The target is a secreted protein from fungi of the Leotiomyceta group, and the sequence here may be a single domain of it. The site spans several strands and neighbouring loops, mixing charged and aromatic side chains.

Target sequence: MLFTTILASTIALGMGVSAAPTPPANTRIVQLRLYGESGCSALNQGELGVYGDHVNQCQTFPDTTAVKSVSFEFNYQKNCTLAVYNDVTCNLNRHDVKEKTCLSGDEVYGSYIVQCPLA

Starting binder, an antibody Fv: VH: QVQLVQSGAEVKKPGASVKVSCKASGYTFTSYDINWVRQAPGQGLEWMGWIAPGEGVADYAQKVQGRVTMTADTSTSTAYMDLRSLRSDDTAVYYCARVDFGFGGYRLDVWGQGTTVTVSS VL: DIVMTQTPLSLSVTPGQPASISCKSSQSEDPNIPKNQVYWYLQKPGQPPQLLIYEVSNRFSGVPDRFSGSGSGTDFTLKISRVEAEDVGIYYCMQRVFMTLTFGQGTKVEIK

Predicted starting complex, target first:
């Protein structure tokens, strides 16, 4: 019978983690286009550029008009992703949107997040 | 006043390269994309691609992919289009044009005067 | 690949008469592809192109109200209510799909 001595020491190895560089504030990360009807066609509401000072945080679409479809026009930072939500706080019905597609589902979208990997 | 001023005419041999410049003034160069459009003699307009000077990103039309490089020098507010391995059918007037996303549109609202490139043996 | 087909390719117009130019997109009815990003340009003789109409029907600054754009889906039209001598040149439609631009072949407008 071998008795195994258990060393209770656990070392947290988080000390080497560096903060990822944030994209510069005036660097455009993605280009979107917003529509007031489904299908990315009618009631074009214009272009929405998402810049580096607004990545990795929930953003609310303009609240003056309903957004019913969203076109992901271009991704300037290919390691970043887009998610769109039905509420205004990025909590309900997450939709992952691929570059060069139209998000449409006969529903209203209220918020989005552009997520970029941290380092 | 917003202006795009292009470099002068070029005469090249087949197989050479040409680099056309487009100097911007009257606006914040890094906030607007530059598109390149060419027009062969007696022909219509052909889109070649764009450069985003602030982001340092470019994208090219499929027909010229692999032969073209678009760059920008933000210190001189100048965009460049470099076309390599020239052929006689690259003979054209080359235009640069600014993209304005203002008022919700994608508008080529200001054009350079054009640069004639002639490729002849 | 999108093709923009203009008709007619050439148009001779008596001054003061209307003109109409059609542009048809080969874009599919795919709901994942945005639509109605259509623009019109005029290239006067010896000049670079100039923007007339953006996003189907919006006149660019300084464009006379005799120019109008319309259409939806795959069919778009530029109308000139009364053609003037200064309107001669080549008219191009252009479609944007995402960040890719495609021009039509052009319509030459002349005064007869």
């Amino acid at each position: 019978m071998l008795f195994t001595t258990i060393l209770a020491s656990t070392i947290a190895l988080g000390m080497g983690v560096s903060a990822a560089p944030t994209p510069p504030a005036n660097t455009r990360i993605v280009q979107l286009r917003l529509y007031g009807e489904s299908g990315c066609s009618a009631l074009n509401q214009g272009e929405l550029g998402v810049y580096g000072d607004h990545v990795n945080q929930c953003q609310t679409f303009p609240d003056t008009t309903a957004v019913k479809s969203v076109s992901f026009e271009f991704n300037y930072q290919k390691n970043c992703t887009l998610a769109v939500y039905n509420d205004v706080t990025c909590n309900l019905n997450r939709h992952d949107v691929k570059e060069k597609t139209c998000l449409s589902g006969d529903e209203v979208y209220g918020s989005y997040i552009v997520q970029c990997p941290l380092a | 006043q917003v202006q795009l001023v292009q470099s002068g005419a070029e005469v090249k041999k087949p197989g050479a390269s040409v680099k056309v410049s487009c100097k911007a003034s009257g606006y914040t160069f890094t906030s607007y994309d530059i598109n390149w459009v060419r027009q062969a003699p007696g022909q219509g307009l052909e889109w070649m691609g764009w450069i985003a000077p602030g982001e340092g990103v470019a994208d090219y039309a499929q027909k010229v992919q692999g032969r073209v490089t678009m760059t920008a020098d933000t210190s001189t507010s100048t965009a460049y289009m470099d076309l390599r391995s020239l052929r006689s059918d690259d003979t054209a007037v080359y235009y640069c044009a600014r993209v304005d996303f203002g008022f919700g549109g994608y508008r080529l609202d200001v054009w350079g005067q054009g640069t004639t490139v002639t490729v002849s043996s | 690949d999108i093709v923009m087909t203009q008709t007619p390719l050439s148009l001779s117009v008596t001054p003061g008469q209307p003109a109409s130019i059609s542009c048809k997109s080969s874009q599919s009815e795919d709901p994942n592809i945005p639509k109605n990003q259509v623009y019109w340009y005029l290239q006067k003789p010896g000049q670079p192109p100039q923007l007339l109409i953006y996003e189907v029907s919006n006149r660019f600054s300084g464009v006379p109200d005799r120019f109008s754009g319309s259409g939806s889906g795959t069919d778009f039209t530029l109308k000139i209510s009364r053609v003037e001598a200064e309107d001669v040149g080549i008219y191009y439609c252009m479609q944007r799909v995402f960040m890719t631009l495609t021009f039509g072949q052009g319509t030459k407008v002349e005064i007869k």

Binder residues are marked VH or VL and numbered sequentially along each chain, not by an antibody scheme. Every structure and outcome here is a computational prediction, not a laboratory measurement.

## Step 1: VH Y106R and VL P34L

Q: What happens with VH Y106R in CDR-H3 and VL P34L in CDR-L1?

A: Computed binding goes down sharply, so the starting design remains the running best. VL P34 rests against target C40, while VH Y106 only grazes target R33. The variant has no reliable bound model, so its contacts cannot explain the drop.

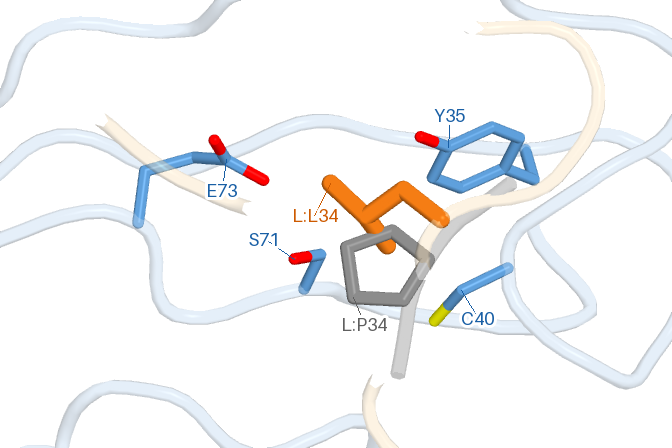
VL P34L near target Y35, C40, S71 and E73, with the old side chain gray, the new one orange and target residues blue. Here and below, any dashes link polar atoms that lie close in one sampled model; only those that persist from model to model count as bonds in the text.

## Step 2: VL P34S and F98R

Q: How does VL P34S fare alongside VL F98R in CDR-L3?

A: The pair is predicted to weaken binding greatly and is dropped. It removes the proline lying against target C40 and the ring covering target E73, K100 and T101. No dependable pose emerges, though arginine may be unwelcome beside that target lysine.

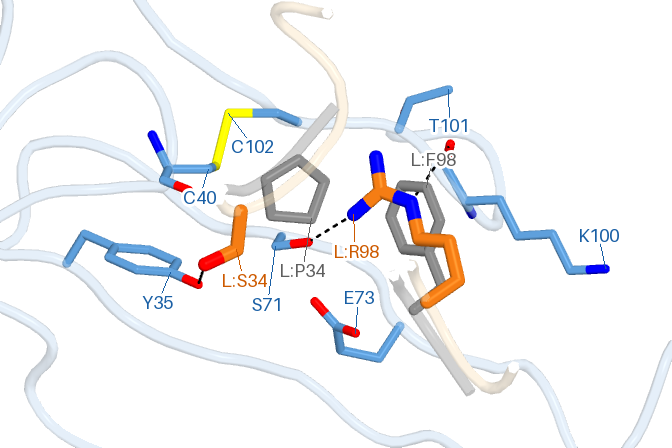
VL F98R and P34S with target Y35, C40, E73, K100 and T101.

## Step 3: VL Q37R and R96K

Q: What do VL Q37R and R96K do together?

A: Computed binding stays about level, and neither is kept. VL R37 trades glutamine's hydrogen bond to target R33 for one to Y35 and a salt bridge with E73, but brings positive charge near R33. VL K96 keeps the bridge to target E73 and loses the one to E47. Gains and losses plausibly cancel.

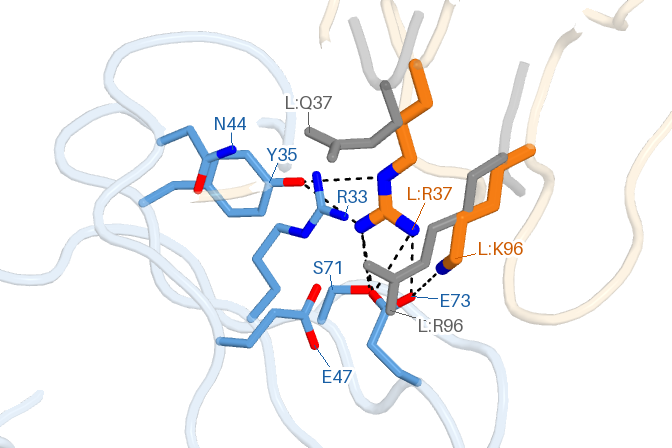
VL Q37R and R96K among target R33, Y35, E47 and E73.

## Step 4: VL Q37W and F98N

Q: What about VL Q37W with F98N?

A: This is expected to be a far weaker binder and is set aside. Bulky tryptophan replaces a hydrogen-bond partner of target R33, and small, polar asparagine replaces the ring over target E73, K100 and T101. The pose is too uncertain to say more.

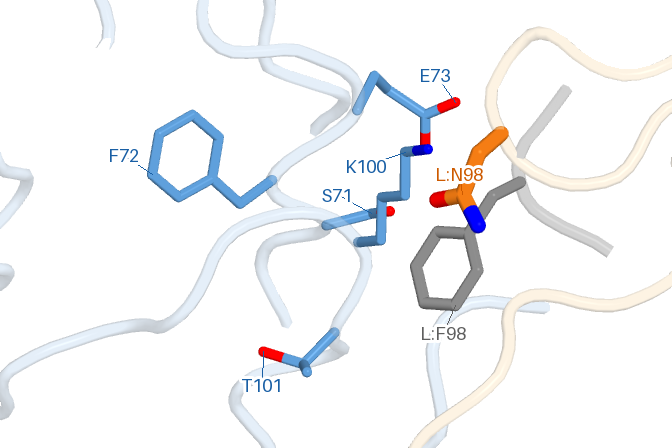
VL F98N beside target E73, K100 and T101.

## Step 5: VL P31E and K35N

Q: How does CDR-L1 respond to VL P31E and K35N?

A: Predicted binding hardly moves, so the running best stands. VL position 31 only brushes the target with either residue. VL K35 has a backbone hydrogen bond with target C40 and leans on S41, whereas asparagine hydrogen-bonds to S41, apparently an even exchange.

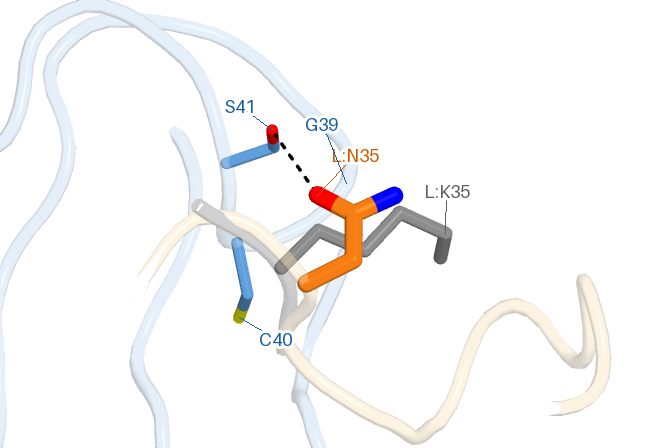
VL K35N beside target G39, C40 and S41.

## Step 6: VL N32G and T100E

Q: What follows from VL N32G and T100E?

A: Computed binding goes up, and both edits enter the running best. VL position 32 bonds to target C102 through its backbone, which glycine preserves. VL T100 has no lasting contact, but glutamate forms a salt bridge with target K100. That charge pairing may help, although the two edits are not tested separately.

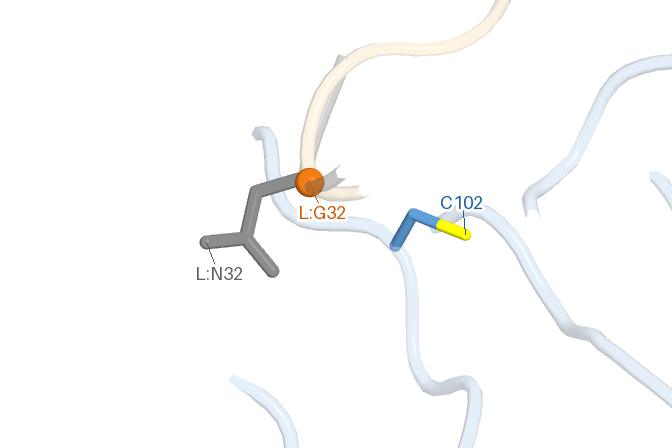
VL N32G beside target C102.

## Step 7: VH G104F and VL R96K

Q: What is the effect of VH G104F with VL R96K?

A: The variant is predicted to bind more weakly and is discarded. VH G104 skims target R33, N44 and G46, while phenylalanine finds no stable contact. VL K96 keeps both salt bridges, to target E47 and E73. CDR-H3 may need glycine's flexibility, but the contacts do not settle the cause.

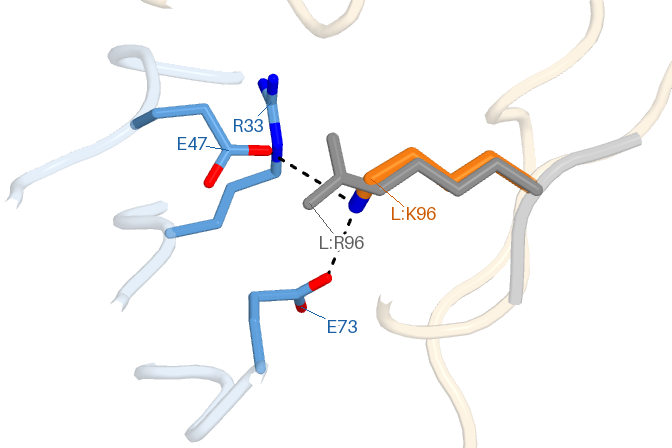
VL R96K with target R33, E47 and E73.

## Step 8: VL N36D and R96K

Q: What if VL R96K is paired with VL N36D?

A: This design is predicted to bind more tightly and becomes the running best. VL N36 hydrogen-bonds to target S41, whereas aspartate bonds to Y35 and N44 and nestles against Y35 and S41. VL K96 bridges only to target E73, and the VL G32 and E100 links to target C102 and K100 disappear. Aspartate's wider network may outweigh those losses, though neither edit is tried alone.

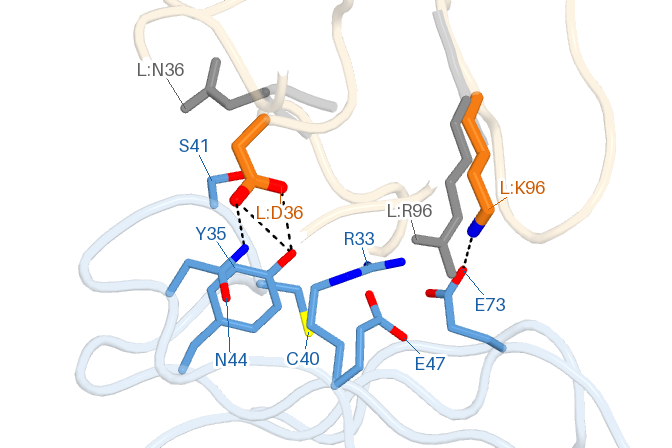
VL N36D and R96K with target Y35, S41, N44, E47 and E73.

## Step 9: VL P34Y and F98R

Q: How do VL P34Y and F98R turn out?

A: Computed binding falls steeply, and the running best is unchanged. As in step 2, the proline against target C40 and the ring on target E73, K100 and T101 go together. Without a trustworthy pose, their shares are unclear.

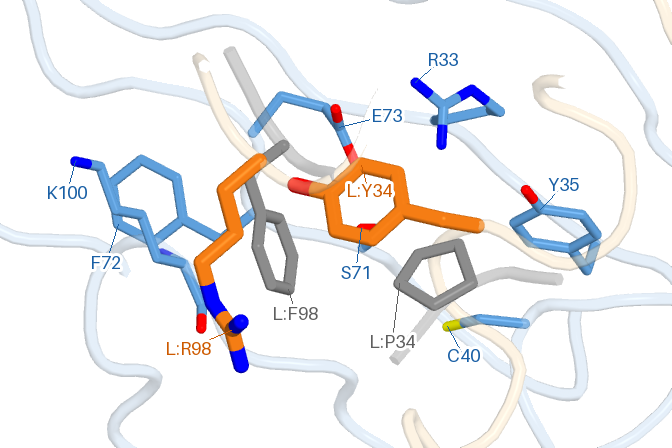
VL F98R and P34Y laid onto the earlier design's pose, near target Y35, C40, E73 and K100.

## Step 10: VH D33Y and W50Y

Q: What do two tyrosines, VH D33Y and W50Y, bring?

A: They are predicted to weaken binding severely and are not kept. VH D33 forms a salt bridge with target R28, and VH W50 lies against target F74 and Y76. The variant cannot be placed reliably, but tyrosine offers neither aspartate's charge nor tryptophan's breadth.

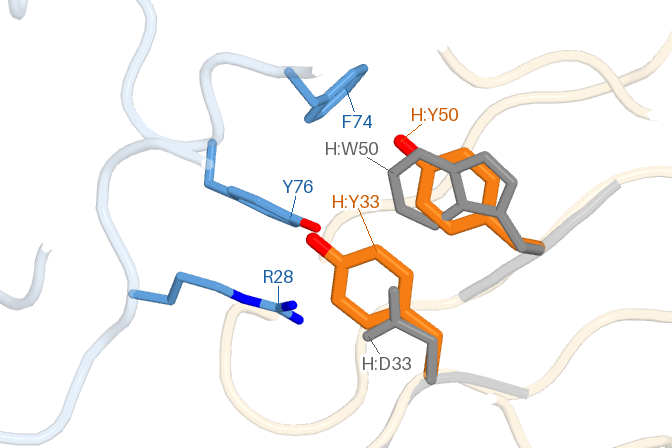
VH D33Y and W50Y laid onto the earlier design's pose, near target R28, F74 and Y76.

## Step 11: VH E55Q and VL K35N

Q: What happens when VH E55Q and VL K35N each remove a charge?

A: Predicted binding is essentially unchanged, and so is the running best. VH Q55 loses the salt bridge to target R28 but still bonds to its backbone, while touching T27 and Y76. VL N35 swaps packing against target S41 for a hydrogen bond. Neither charge seems essential.

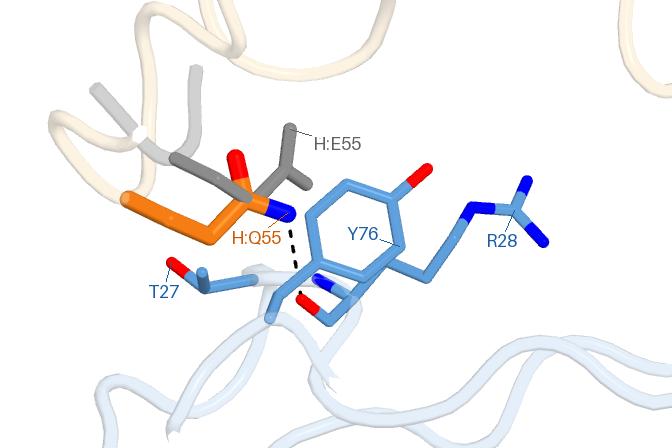
VH E55Q beside target T27, R28 and Y76.

## Step 12: VL D36L and F98Q

Q: Where do VL D36L and F98Q lead?

A: A much weaker binder is expected, so both are dropped. Leucine's side chain cannot make aspartate's hydrogen bonds to target Y35 and N44, and glutamine lacks the ring that covers target E73 and K100. Either could matter, and no credible pose is available to check.

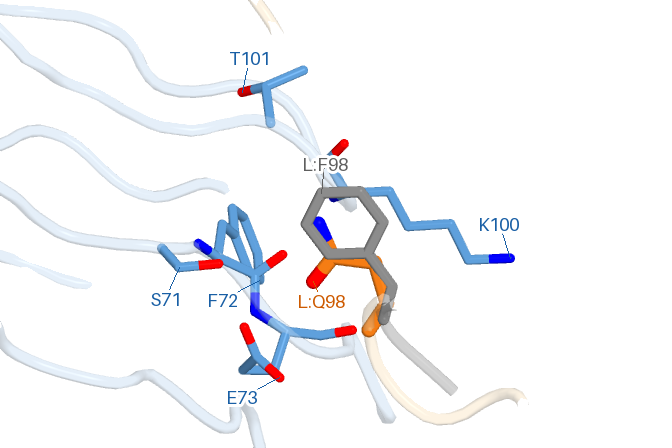
VL F98Q beside target E73, K100 and T101.

## Step 13: VH D33F and VL K35Y

Q: How do the aromatic edits VH D33F and VL K35Y fare?

A: Computed binding goes down a long way, and the pair is rejected. VH F33 reaches target Y76 but gives up the salt bridge to R28. VL Y35 scarcely meets target S41, where lysine rests, and VL Q37 loses its hydrogen bond to target R33. The new packing seems too little to compensate.

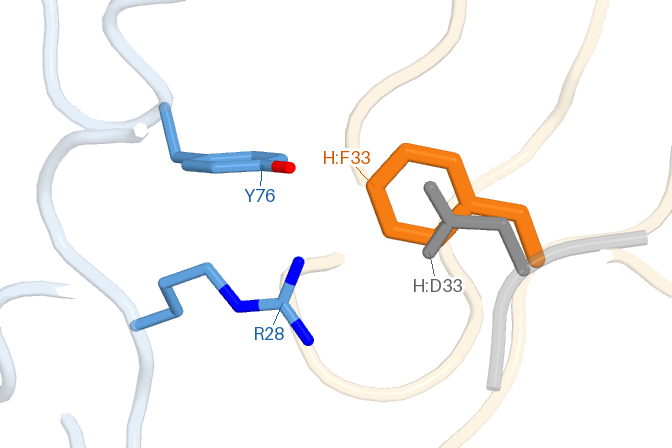
VH D33F with target R28 and Y76.

## Step 14: VH D33F and W50L

Q: What does VH D33F do in company with VH W50L?

A: The design is predicted to bind more weakly and is not carried forward. VH F33 takes over contact with target F74 and Y76, while VH L50 makes no persistent contact. Target R28 loses its salt bridges to both VH D33 and VH E55, suggesting that a relocated ring cannot replace the original arrangement.

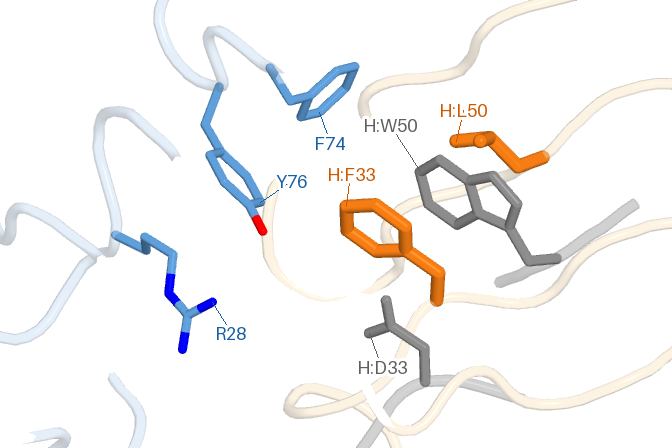
VH D33F and W50L with target R28, F74 and Y76.

## Step 15: VH E55Q and VL Q37S

Q: What comes of VH E55Q with VL Q37S?

A: The pair is predicted to strengthen binding and joins the running best. VH Q55 again gives up its salt bridge but holds the backbone of target R28. VL S37 keeps the hydrogen bond to target R33 without pressing against it. Elsewhere, the backbones of VH G104 and VL K35 gain bonds to target E47 and Y35 respectively, and VH D33 switches from target R28 to Y76. Since step 11 also includes VH E55Q and stays level, the smaller serine may be letting the loops settle, though it is never tested alone.

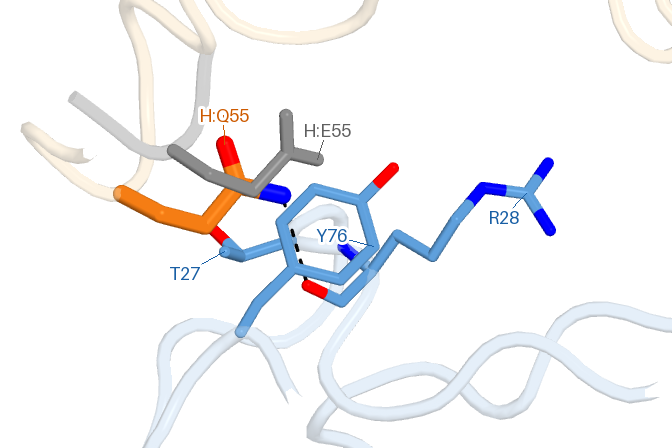
VH E55Q with target T27, R28 and Y76.

## What this target wants

The overall best is the step 15 design, carrying VH E55Q and VL N32G, N36D, Q37S, R96K and T100E. It is predicted to bind far more tightly than the start, with a confidently modelled interface.

Final sequence: VH: QVQLVQSGAEVKKPGASVKVSCKASGYTFTSYDINWVRQAPGQGLEWMGWIAPGQGVADYAQKVQGRVTMTADTSTSTAYMDLRSLRSDDTAVYYCARVDFGFGGYRLDVWGQGTTVTVSS VL: DIVMTQTPLSLSVTPGQPASISCKSSQSEDPGIPKDSVYWYLQKPGQPPQLLIYEVSNRFSGVPDRFSGSGSGTDFTLKISRVEAEDVGIYYCMQKVFMELTFGQGTKVEIK

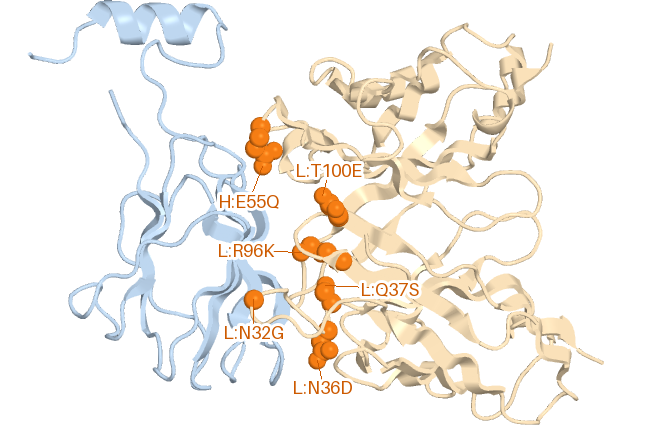
The whole final complex, target pale blue and binder pale orange, with side chains that differ from the start as orange spheres.

The predictions favor broad aromatic rings at VH 50, against target F74 and Y76, and at VL 98, against target E73 and K100. They also favor keeping proline at VL 34 and aspartate at VH 33. Every variant that replaces one of these four loses computed binding, though always with a second edit present.

Around target R33, Y35 and N44, the models prefer compact hydrogen-bonding residues, namely aspartate at VL 36 and serine at VL 37. Charges complement the target, with VL E55 facing target R33 and a positive side chain at VL 96 facing target E47 and E73. Neutral glutamine suffices at VH 55. VL G32 and E100 are favored as a pair, although their contacts do not persist.

The predictions argue against adding bulk at VH 33, VH 104 or VL 34 to 37, and against trading the VL 98 ring for a polar or charged side chain.